The target is a Mor transcription activator domain-containing protein from Campylobacterales, possibly just one domain of it, and the binder is an antibody Fv.

Target sequence: MAAVTNYDLFEELFNFIKNPDVEITDVIKEHGGSSLYIPSYKTTFRNDEICEEYKRRLGEKRLSKKLAKQYGLSEAQILLITKPLREPSLF

Starting Fv: VH: EVQLVQSGAEVKKPGESLKISCKGSGYNFIFYWIGWVRQMPGKGLEWMGIIQPGTSDIRYSPSFQGQVTISADKSITTAYLQWSSLKASDTAMYYCARSTDPNDDEVHALWGQGTLVTVSS VL: DIVMTQTPLSSPVTLGQPASISCRSSQSLLDSDGDNDLSWLQQRPGQPPRLLIYEASNRLSGVPDRFSGSGAGTDFTLKISRVEAEDVGVYYCMQTLDDLATFGGGTKVEIK

A model of the two together, with the target as the first chain:
Amino acid sequence: MAAVTNYDLFEELFNFIKNPDVEITDVIKEHGGSSLYIPSYKTTFRNDEICEEYKRRLGEKRLSKKLAKQYGLSEAQILLITKPLREPSLF
Amino acid sequence: EVQLVQSGAEVKKPGESLKISCKGSGYNFIFYWIGWVRQMPGKGLEWMGIIQPGTSDIRYSPSFQGQVTISADKSITTAYLQWSSLKASDTAMYYCARSTDPNDDEVHALWGQGTLVTVSS
Amino acid sequence: DIVMTQTPLSSPVTLGQPASISCRSSQSLLDSDGDNDLSWLQQRPGQPPRLLIYEASNRLSGVPDRFSGSGAGTDFTLKISRVEAEDVGVYYCMQTLDDLATFGGGTKVEIK
């Protein structure tokens, strides 16, 4: 059984409260008594944004260095984040 | 594995056309530049030009502008070097190399095995 | 064009002794990020070129530590601390500051 992440719990909550038949007492019954934090934008979506910029700006000289500066990361981190785009994956 | 595989040796006469190939495999072809390097017998290395297969951007060294055509077919992950009319002075070893862009730690680390082109009457 | 000048043209070396190759550029290779855009390549007899060093001093994975690069700006050096038989070949510096790179003229390392 795969581990349940905080993002998974937040997504479950989000989808539950979107149901117009759900009242606040239902939310407390289903999710109350625990702690949940709203995920960071950077840890949730930053890498996807970096990969989309990498594809869109394809062919720019020194793109990995430019993205490192833009996102406040090391060049090595940018290269790690974008590596799946440049290499085949077995999974 | 990640590799560049070039077409086989060629023996040609002056005035004939020629297209040699460089097939990239084991990586996503459109994310790297491919360059062509000439090495005349007993001489050093010379960059001829580079192509970005994903954008079709092509850049020639001034010495080779108008002398050769560089192209790529991304559907078969292959770059090409082409002459419309060979000269005896085109006798050389030709290498393809995966050129850096983006700047990563494998800058120019991947080279083809070379294609020997001999042009003689 | 950035002109790359290598010395010596030929470097005969006794097995186990050091070798030193100089490369000079017609202009600084220091880029806007503070990196020196200079690579060293090795070409063994009958083989394609092989990258050894990038950004003046960074050794590529799998390259023996007897190879080291140094220098900045316009003056760069490749050193082989103890030359082995498999080190015979021609060594090229290459600038990567411009969109299209240029090579030095090459230095032949051979065993005397």

Numbering runs sequentially along each chain, and antibody residues carry the prefix VH or VL. The target site comprises the loop from L58 to R62, helical residues Y54, K55, L63, K65, E75, L85 and R86, and loop residues E87 and P88. At the start, VH covers the surface around L58, L85 and R86, while acidic VL residues meet R62 and K65. All structures and binding changes here are computed from predicted interfaces, not measured.

## Step 1: VH G26F

VH G26, in CDR-H1, only grazes target E87 and P88. The G26F variant, set against the starting design, is predicted to be a roughly equivalent binder. The ring just brushes P88, probably burying too little surface to matter. The starting design remains the running best.

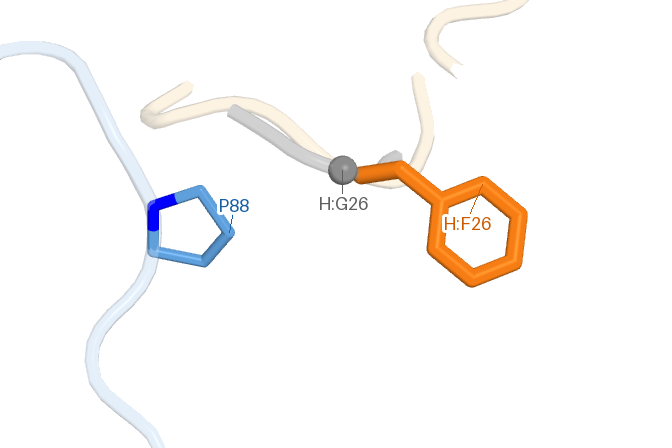
VH G26F beside target P88, with the old side chain gray, the new one orange and the target blue. Only one of the repeated predictions is pictured each time, with dashes for its possible hydrogen bonds; some don't hold up in repeat predictions, and the text doesn't count them.

## Step 2: VH Y32E

VH Y32 lies against target R86 and hydrogen-bonds to it. Y32E versus the running best: weaker in the prediction, and not kept. The model gives no reliable pose, but I suspect that an opposite charge cannot replace a ring lying against the arginine.

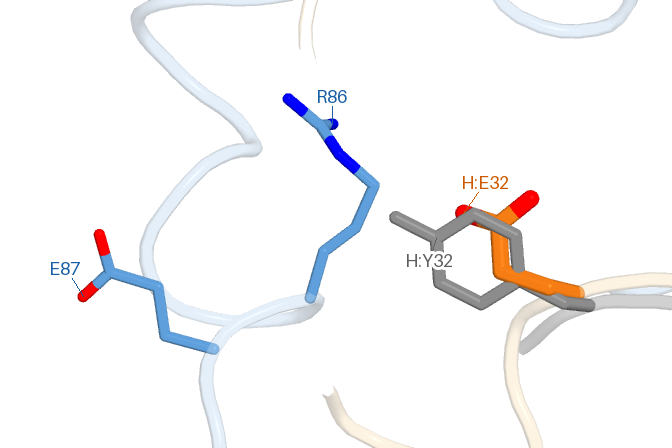
VH Y32E with target R86 and E87.

## Step 3: VH Y32E + VH Q52R

The same substitution opposite target R86 is joined by one at VH Q52, which contacts target L58. The pair is worth a look, because it sharply impairs predicted binding, and it is discarded. The pose is uncertain, but the loss exceeds that of Y32E alone, so the arginine seems to add a penalty, perhaps by bringing bulk and charge against a leucine.

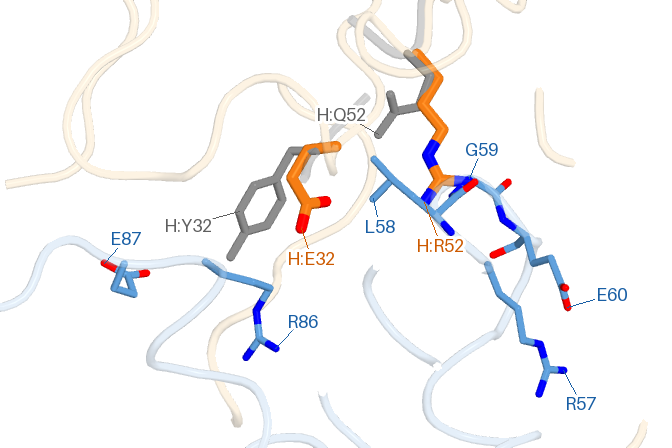
VH Y32E + VH Q52R laid onto the earlier pose, with target R57 to E60, R86 and E87.

## Step 4: VH F31W + VL D37E

VH F31 nestles among target Y54, K55, L58, L85 and R86, and VL D37 forms a salt bridge with target R62. This variant, set against the running best, is a weaker predicted binder and is dropped. Both side chains grow, so crowding is plausible, but there is no dependable pose and neither can be singled out.

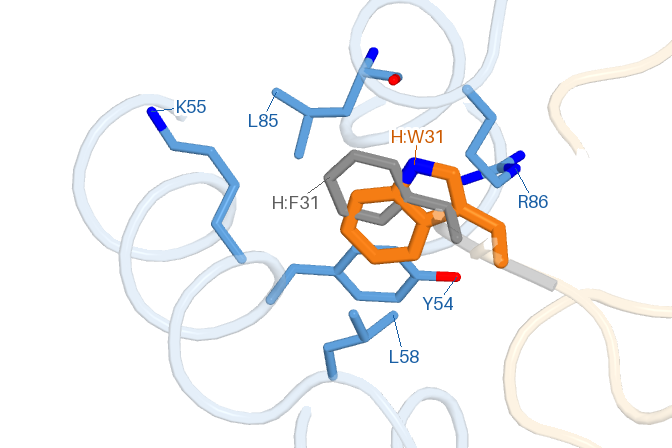
VH F31W among target Y54, K55, L58, L85 and R86.

## Step 5: VH N28W + VL D37T

VH N28 hydrogen-bonds to the backbone of target L85 and R86 and rests against R86, while VL D37 pairs with target R62. The pair versus the running best: far weaker by prediction, and rejected. No trustworthy pose emerges. Replacing a compact backbone-binding amide with an indole could be costly, as could losing the salt bridge.

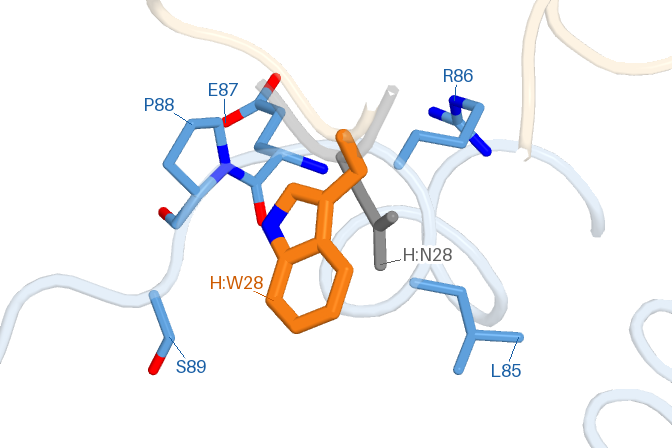
VH N28W with target L85 to S89.

## Step 6: VH F31L + VL D35W + VL D99Q

VH F31 sits between target Y54 and L85, VL D35 forms a salt bridge with target K65, and VL D99 skims target K61. Together these substitutions impair predicted binding, so the running best stands. The geometry is unresolved, though losing either the aromatic ring or the charge facing K65 might account for it.

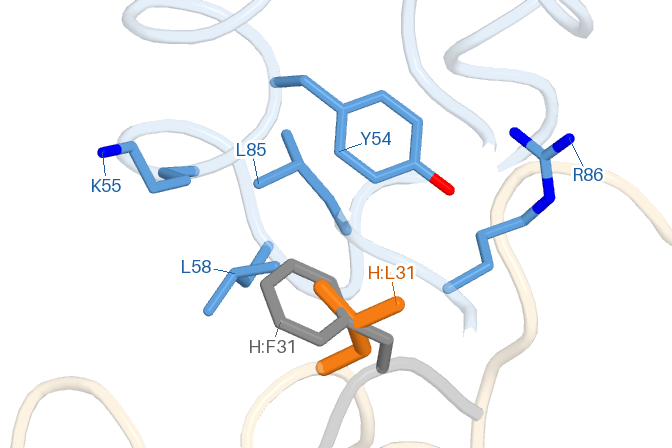
VH F31L among target Y54, K55, L58, L85 and R86.

## Step 7: VH W33G + VL L100P

VH W33 rests on target G59, and VL L100 has no persistent target contact. Set against the running best, the variant is expected to bind more weakly and is not retained. The model cannot place it reliably. Glycine removes a broad packing surface and proline may distort CDR-L3, so either could contribute.

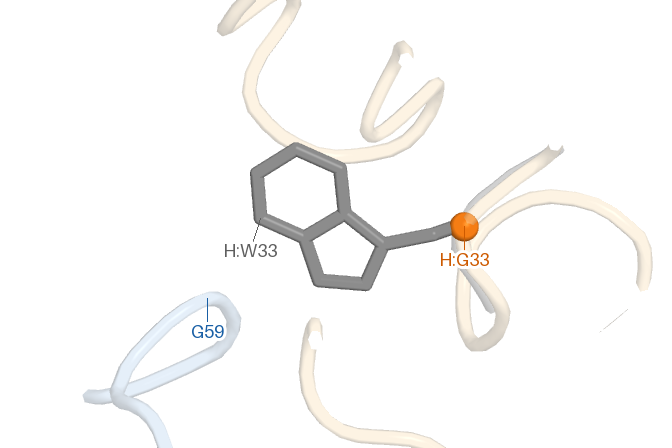
VH W33G with target G59.

## Step 8: VH F31H + VL T96F + VL D99S

VH F31 occupies the target patch around L58 and L85, VL T96 makes a backbone hydrogen bond to target R62, and VL D99 scarcely reaches target K61. The trio versus the running best: much weaker as modelled, and discarded. A polar imidazole may suit that patch poorly, but with simultaneous substitutions and no settled pose, this is conjecture.

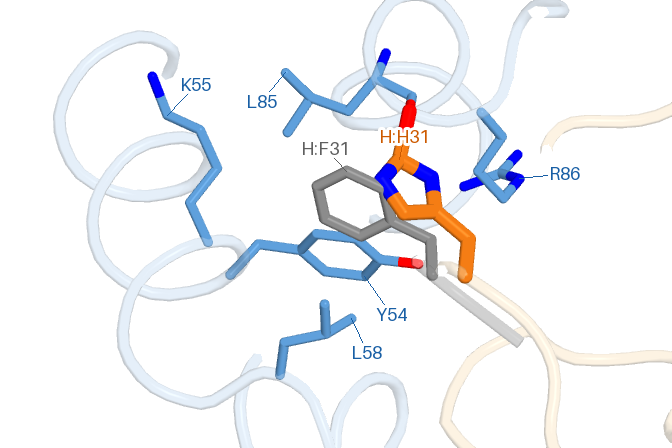
VH F31H among target Y54, K55, L58, L85 and R86.

## Step 9: VH D104L

VH D104, in CDR-H3, makes no consistent contact with the target. D104L is worth a look, because it improves predicted binding, and it becomes the running best.

The leucine makes no consistent contact either. Around target R62, however, VH D101 gains packing and VL E55 a salt bridge, while VL T96 loses its hydrogen bond. The effect may be indirect, through the conformation of CDR-H3, but the contacts do not settle it.

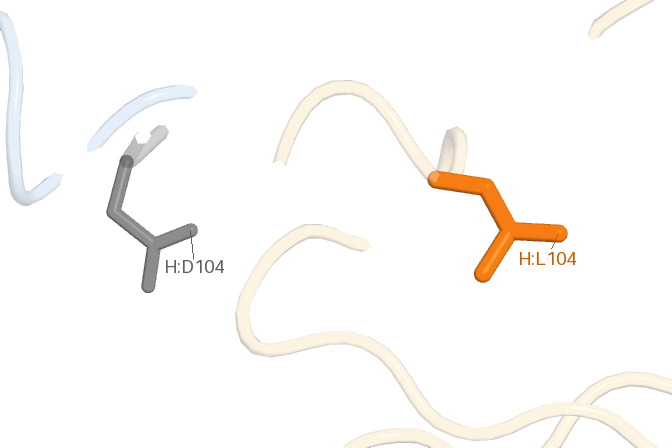
VH D104L, with the old binder laid onto the new pose and no target residue close enough to draw.

## Step 10: VH Y32E + VL D99W

VH Y32 still packs against and hydrogen-bonds to target R86, and VL D99 lightly touches target K61. The variant, set against the running best, is a weaker predicted binder and is dropped. The tryptophan lies against target E60 and K61, but the glutamate hardly reaches R86. Given step 2, losing the tyrosine is the likelier cause.

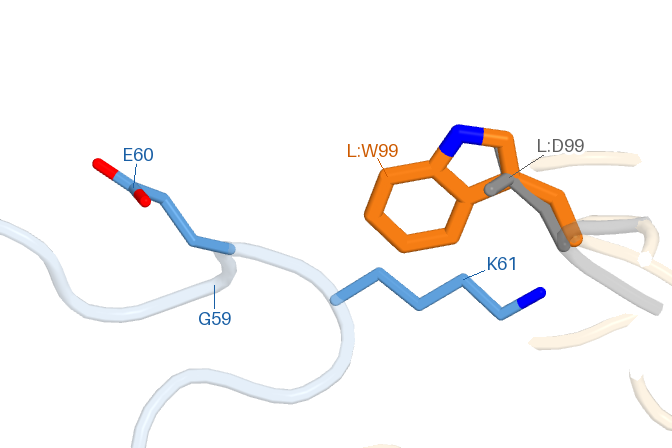
VL D99W with target G59, E60 and K61.

## Step 11: VL D37Y

VL D37 began paired with target R62, but in the running best it has no stable partner on the target. D37Y versus the running best: stronger in the prediction, and carried forward.

The tyrosine hydrogen-bonds to target R62 and packs against both R62 and K65, and VL L97 gains a backbone hydrogen bond to R62. Some polar contacts go, including the salt bridges from VL D33 to target K69 and VL E55 to target R62. Arginine and lysine have long aliphatic stems, and a ring covering them probably repays those losses.

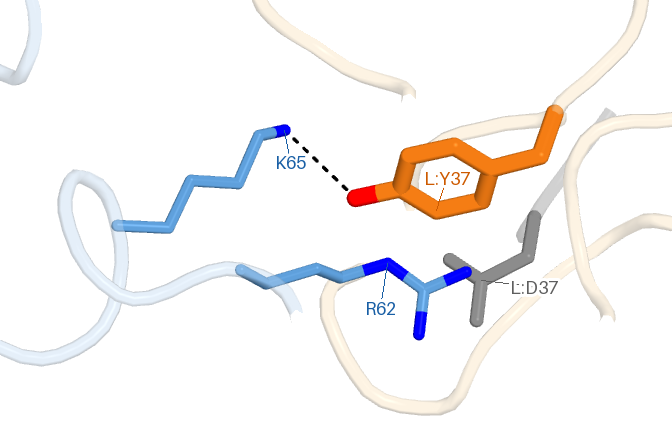
VL D37Y with target R62 and K65.

## Step 12: VH Y32H

VH Y32 now meets target R86 through packing alone. Y32H deserves attention, because it severely impairs predicted binding, and it is rejected. Histidine still lies against R86, while VL D31 loses its salt bridge to target R62. The contacts hardly explain so large a drop, though imidazole may be a poorer partner for arginine than a six-membered ring.

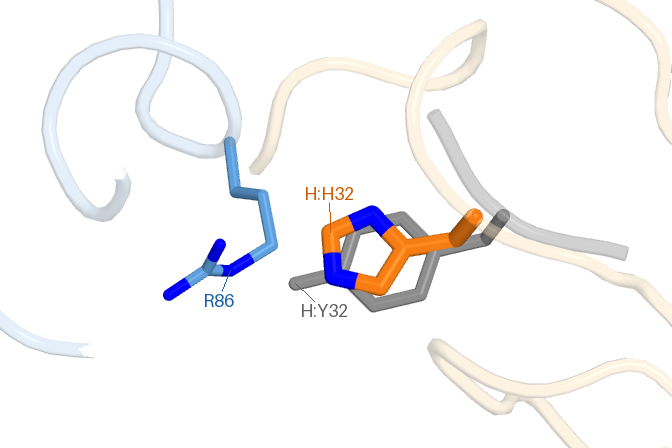
VH Y32H with target R86.

## Step 13: VH F31W

VH F31, still surrounded by target Y54, K55, L58, L85 and R86, is now substituted on its own. The F31W variant, set against the running best, is predicted to be a far weaker binder and is not kept. No reliable pose results, but this time the loss belongs to the tryptophan, which is probably too large for the space.

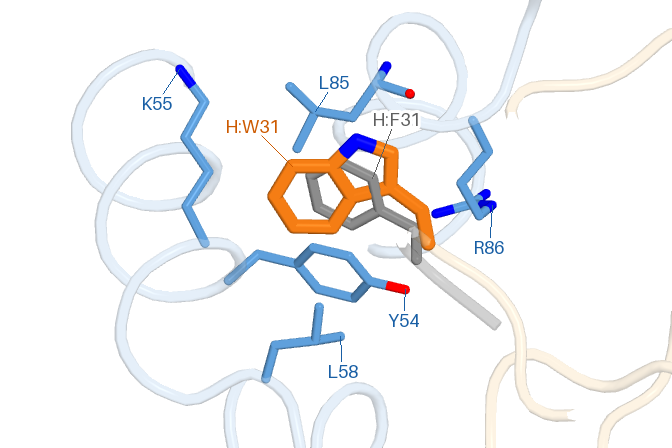
VH F31W among target Y54, K55, L58, L85 and R86.

## Step 14: VH Y32F + VH T55I

VH Y32 leans on target R86, and VH T55, in CDR-H2, on target L58. The pair versus the running best: stronger as computed, and both are kept.

Each new residue holds the same partner. VH R59 gains a hydrogen bond to the backbone of target G59, while packing lapses between VH F31 and target R86 and between VH D101 and target R62. Isoleucine plausibly matches L58 better than polar threonine, and the tyrosine hydroxyl looks dispensable, but the credit cannot be divided.

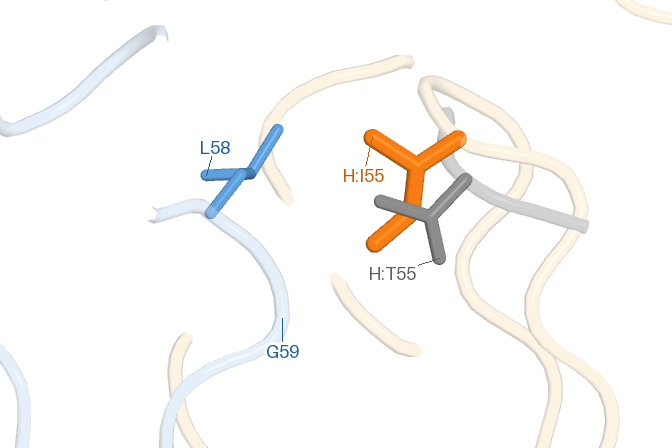
VH T55I with target L58 and G59.

## Step 15: VH F32A + VL D99Y

VH F32 lies against target R86, and VL D99 now forms a salt bridge with target K61. This pair greatly impairs predicted binding and is discarded. The tyrosine packs against K61 and hydrogen-bonds to the target backbone at G59 and K61, but alanine lets go of R86 and VH R59 loses its bond to G59. As in step 10, new VL contacts apparently cannot offset a missing ring at VH 32.

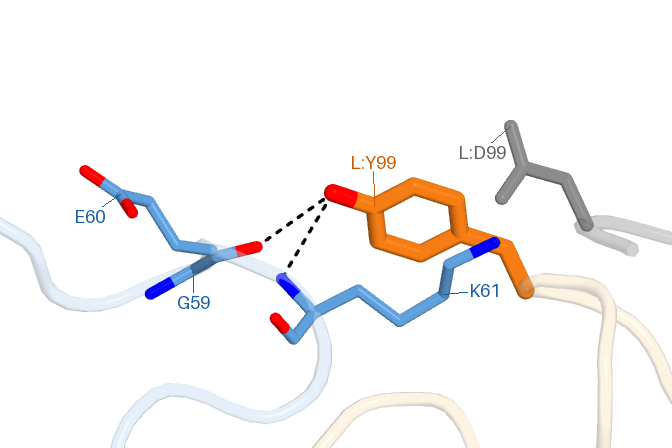
VL D99Y with target G59, E60 and K61.

## Step 16: VH E106D + VH A109I + VL D99G

VH E106 and VH A109, in CDR-H3, have no lasting target contacts, while VL D99 pairs with target K61. The variant, set against the running best, is a stronger predicted binder, and all three substitutions go forward.

None of the new residues steadily touches the target. Instead, VH P102 gains packing with target E60, VH N103 with K61 and VH F31 with R86, while hydrogen bonds from VL Y37 to target R62 and VL L97 to target K61 disappear. The loops may settle better against the target, though no single substitution can be credited.

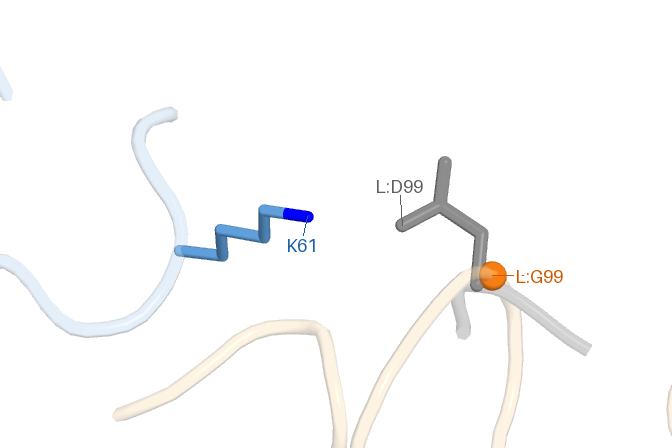
VL D99G with target K61.

## Step 17: VH F31I + VH T100W

VH F31 contacts target Y54, K55, L58, L85 and R86, whereas VH T100 only brushes Y54 and R86. The pair is worth a look, because it leaves predicted binding about where it was, so the running best stays. Isoleucine retains only L58 and L85, but the tryptophan reaches target L79 and R86, and VH W33 and VH Q52 gain contacts with L58. Gains and losses may simply cancel.

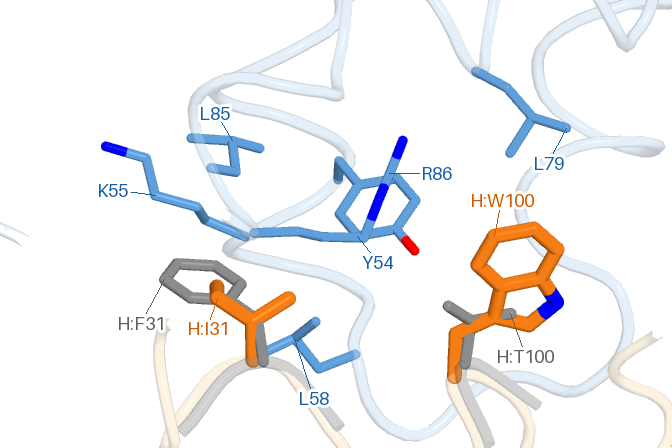
VH F31I + VH T100W with target Y54, K55, L58, L79, L85 and R86.

## Step 18: VH D101I

VH D101 hydrogen-bonds to the backbone of target R62. Set against the running best, D101I is expected to bind far more weakly, and it is rejected. The pose is uncertain, but an isoleucine side chain cannot make that bond, which probably anchors CDR-H3 to the target loop.

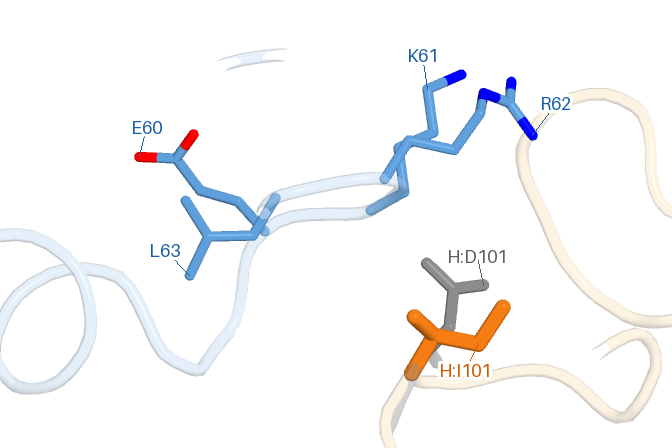
VH D101I laid onto the earlier pose, with target E60, K61, R62 and L63.

## The resulting design and what the target wants

The overall best is the design from step 16, carrying VH Y32F + T55I + D104L + E106D + A109I and VL D37Y + D99G. It is predicted to bind far better than the start, and its interface is modelled with confidence.

Final Fv: VH: EVQLVQSGAEVKKPGESLKISCKGSGYNFIFFWIGWVRQMPGKGLEWMGIIQPGISDIRYSPSFQGQVTISADKSITTAYLQWSSLKASDTAMYYCARSTDPNLDDVHILWGQGTLVTVSS VL: DIVMTQTPLSSPVTLGQPASISCRSSQSLLDSDGDNYLSWLQQRPGQPPRLLIYEASNRLSGVPDRFSGSGAGTDFTLKISRVEAEDVGVYYCMQTLDGLATFGGGTKVEIK

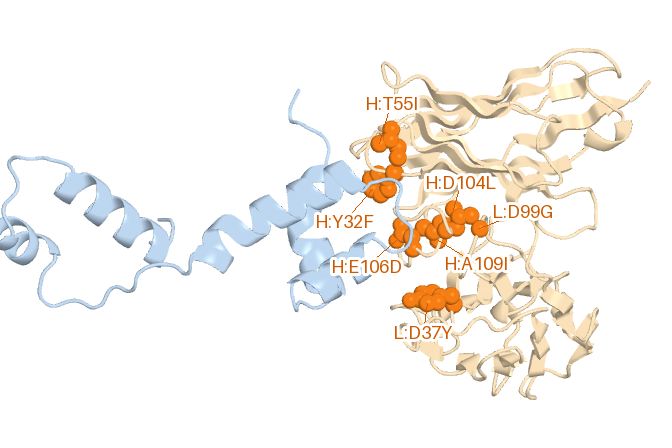
The final complex, with the target pale blue, the binder pale orange and side chains that differ from the start as orange spheres.

Around target Y54, L58, L85 and R86, the predictions favor closely fitted, mostly nonpolar packing: phenylalanine at VH 31, and phenylalanine or tyrosine at VH 32 against R86. VH N28 holds the nearby target backbone, VH W33 covers target G59 and VH I55 meets target L58, although none of these was varied alone.

Along the target stretch from E60 to K65, they favor a mixture of polar bonds and packing. Aspartate at VH 101 binds the R62 backbone, and tyrosine at VL 37 lies against R62 and, in the final model, hydrogen-bonds to K65. Acidic residues surround them, with VL D31 paired to target R62, VL D35 and VL E55 to K65, and VL D98 to K61. Positions without direct contact count too, since leucine is preferred over aspartate at VH 104.

The predictions argue against tryptophan at VH 31, glutamate or histidine at VH 32, and isoleucine at VH 101, and less directly against alanine at VH 32 and arginine at VH 52. They also suggest that extra acid is no general answer to this basic surface: beside target R86, and between R62 and K65, an aromatic ring fares better than a carboxylate.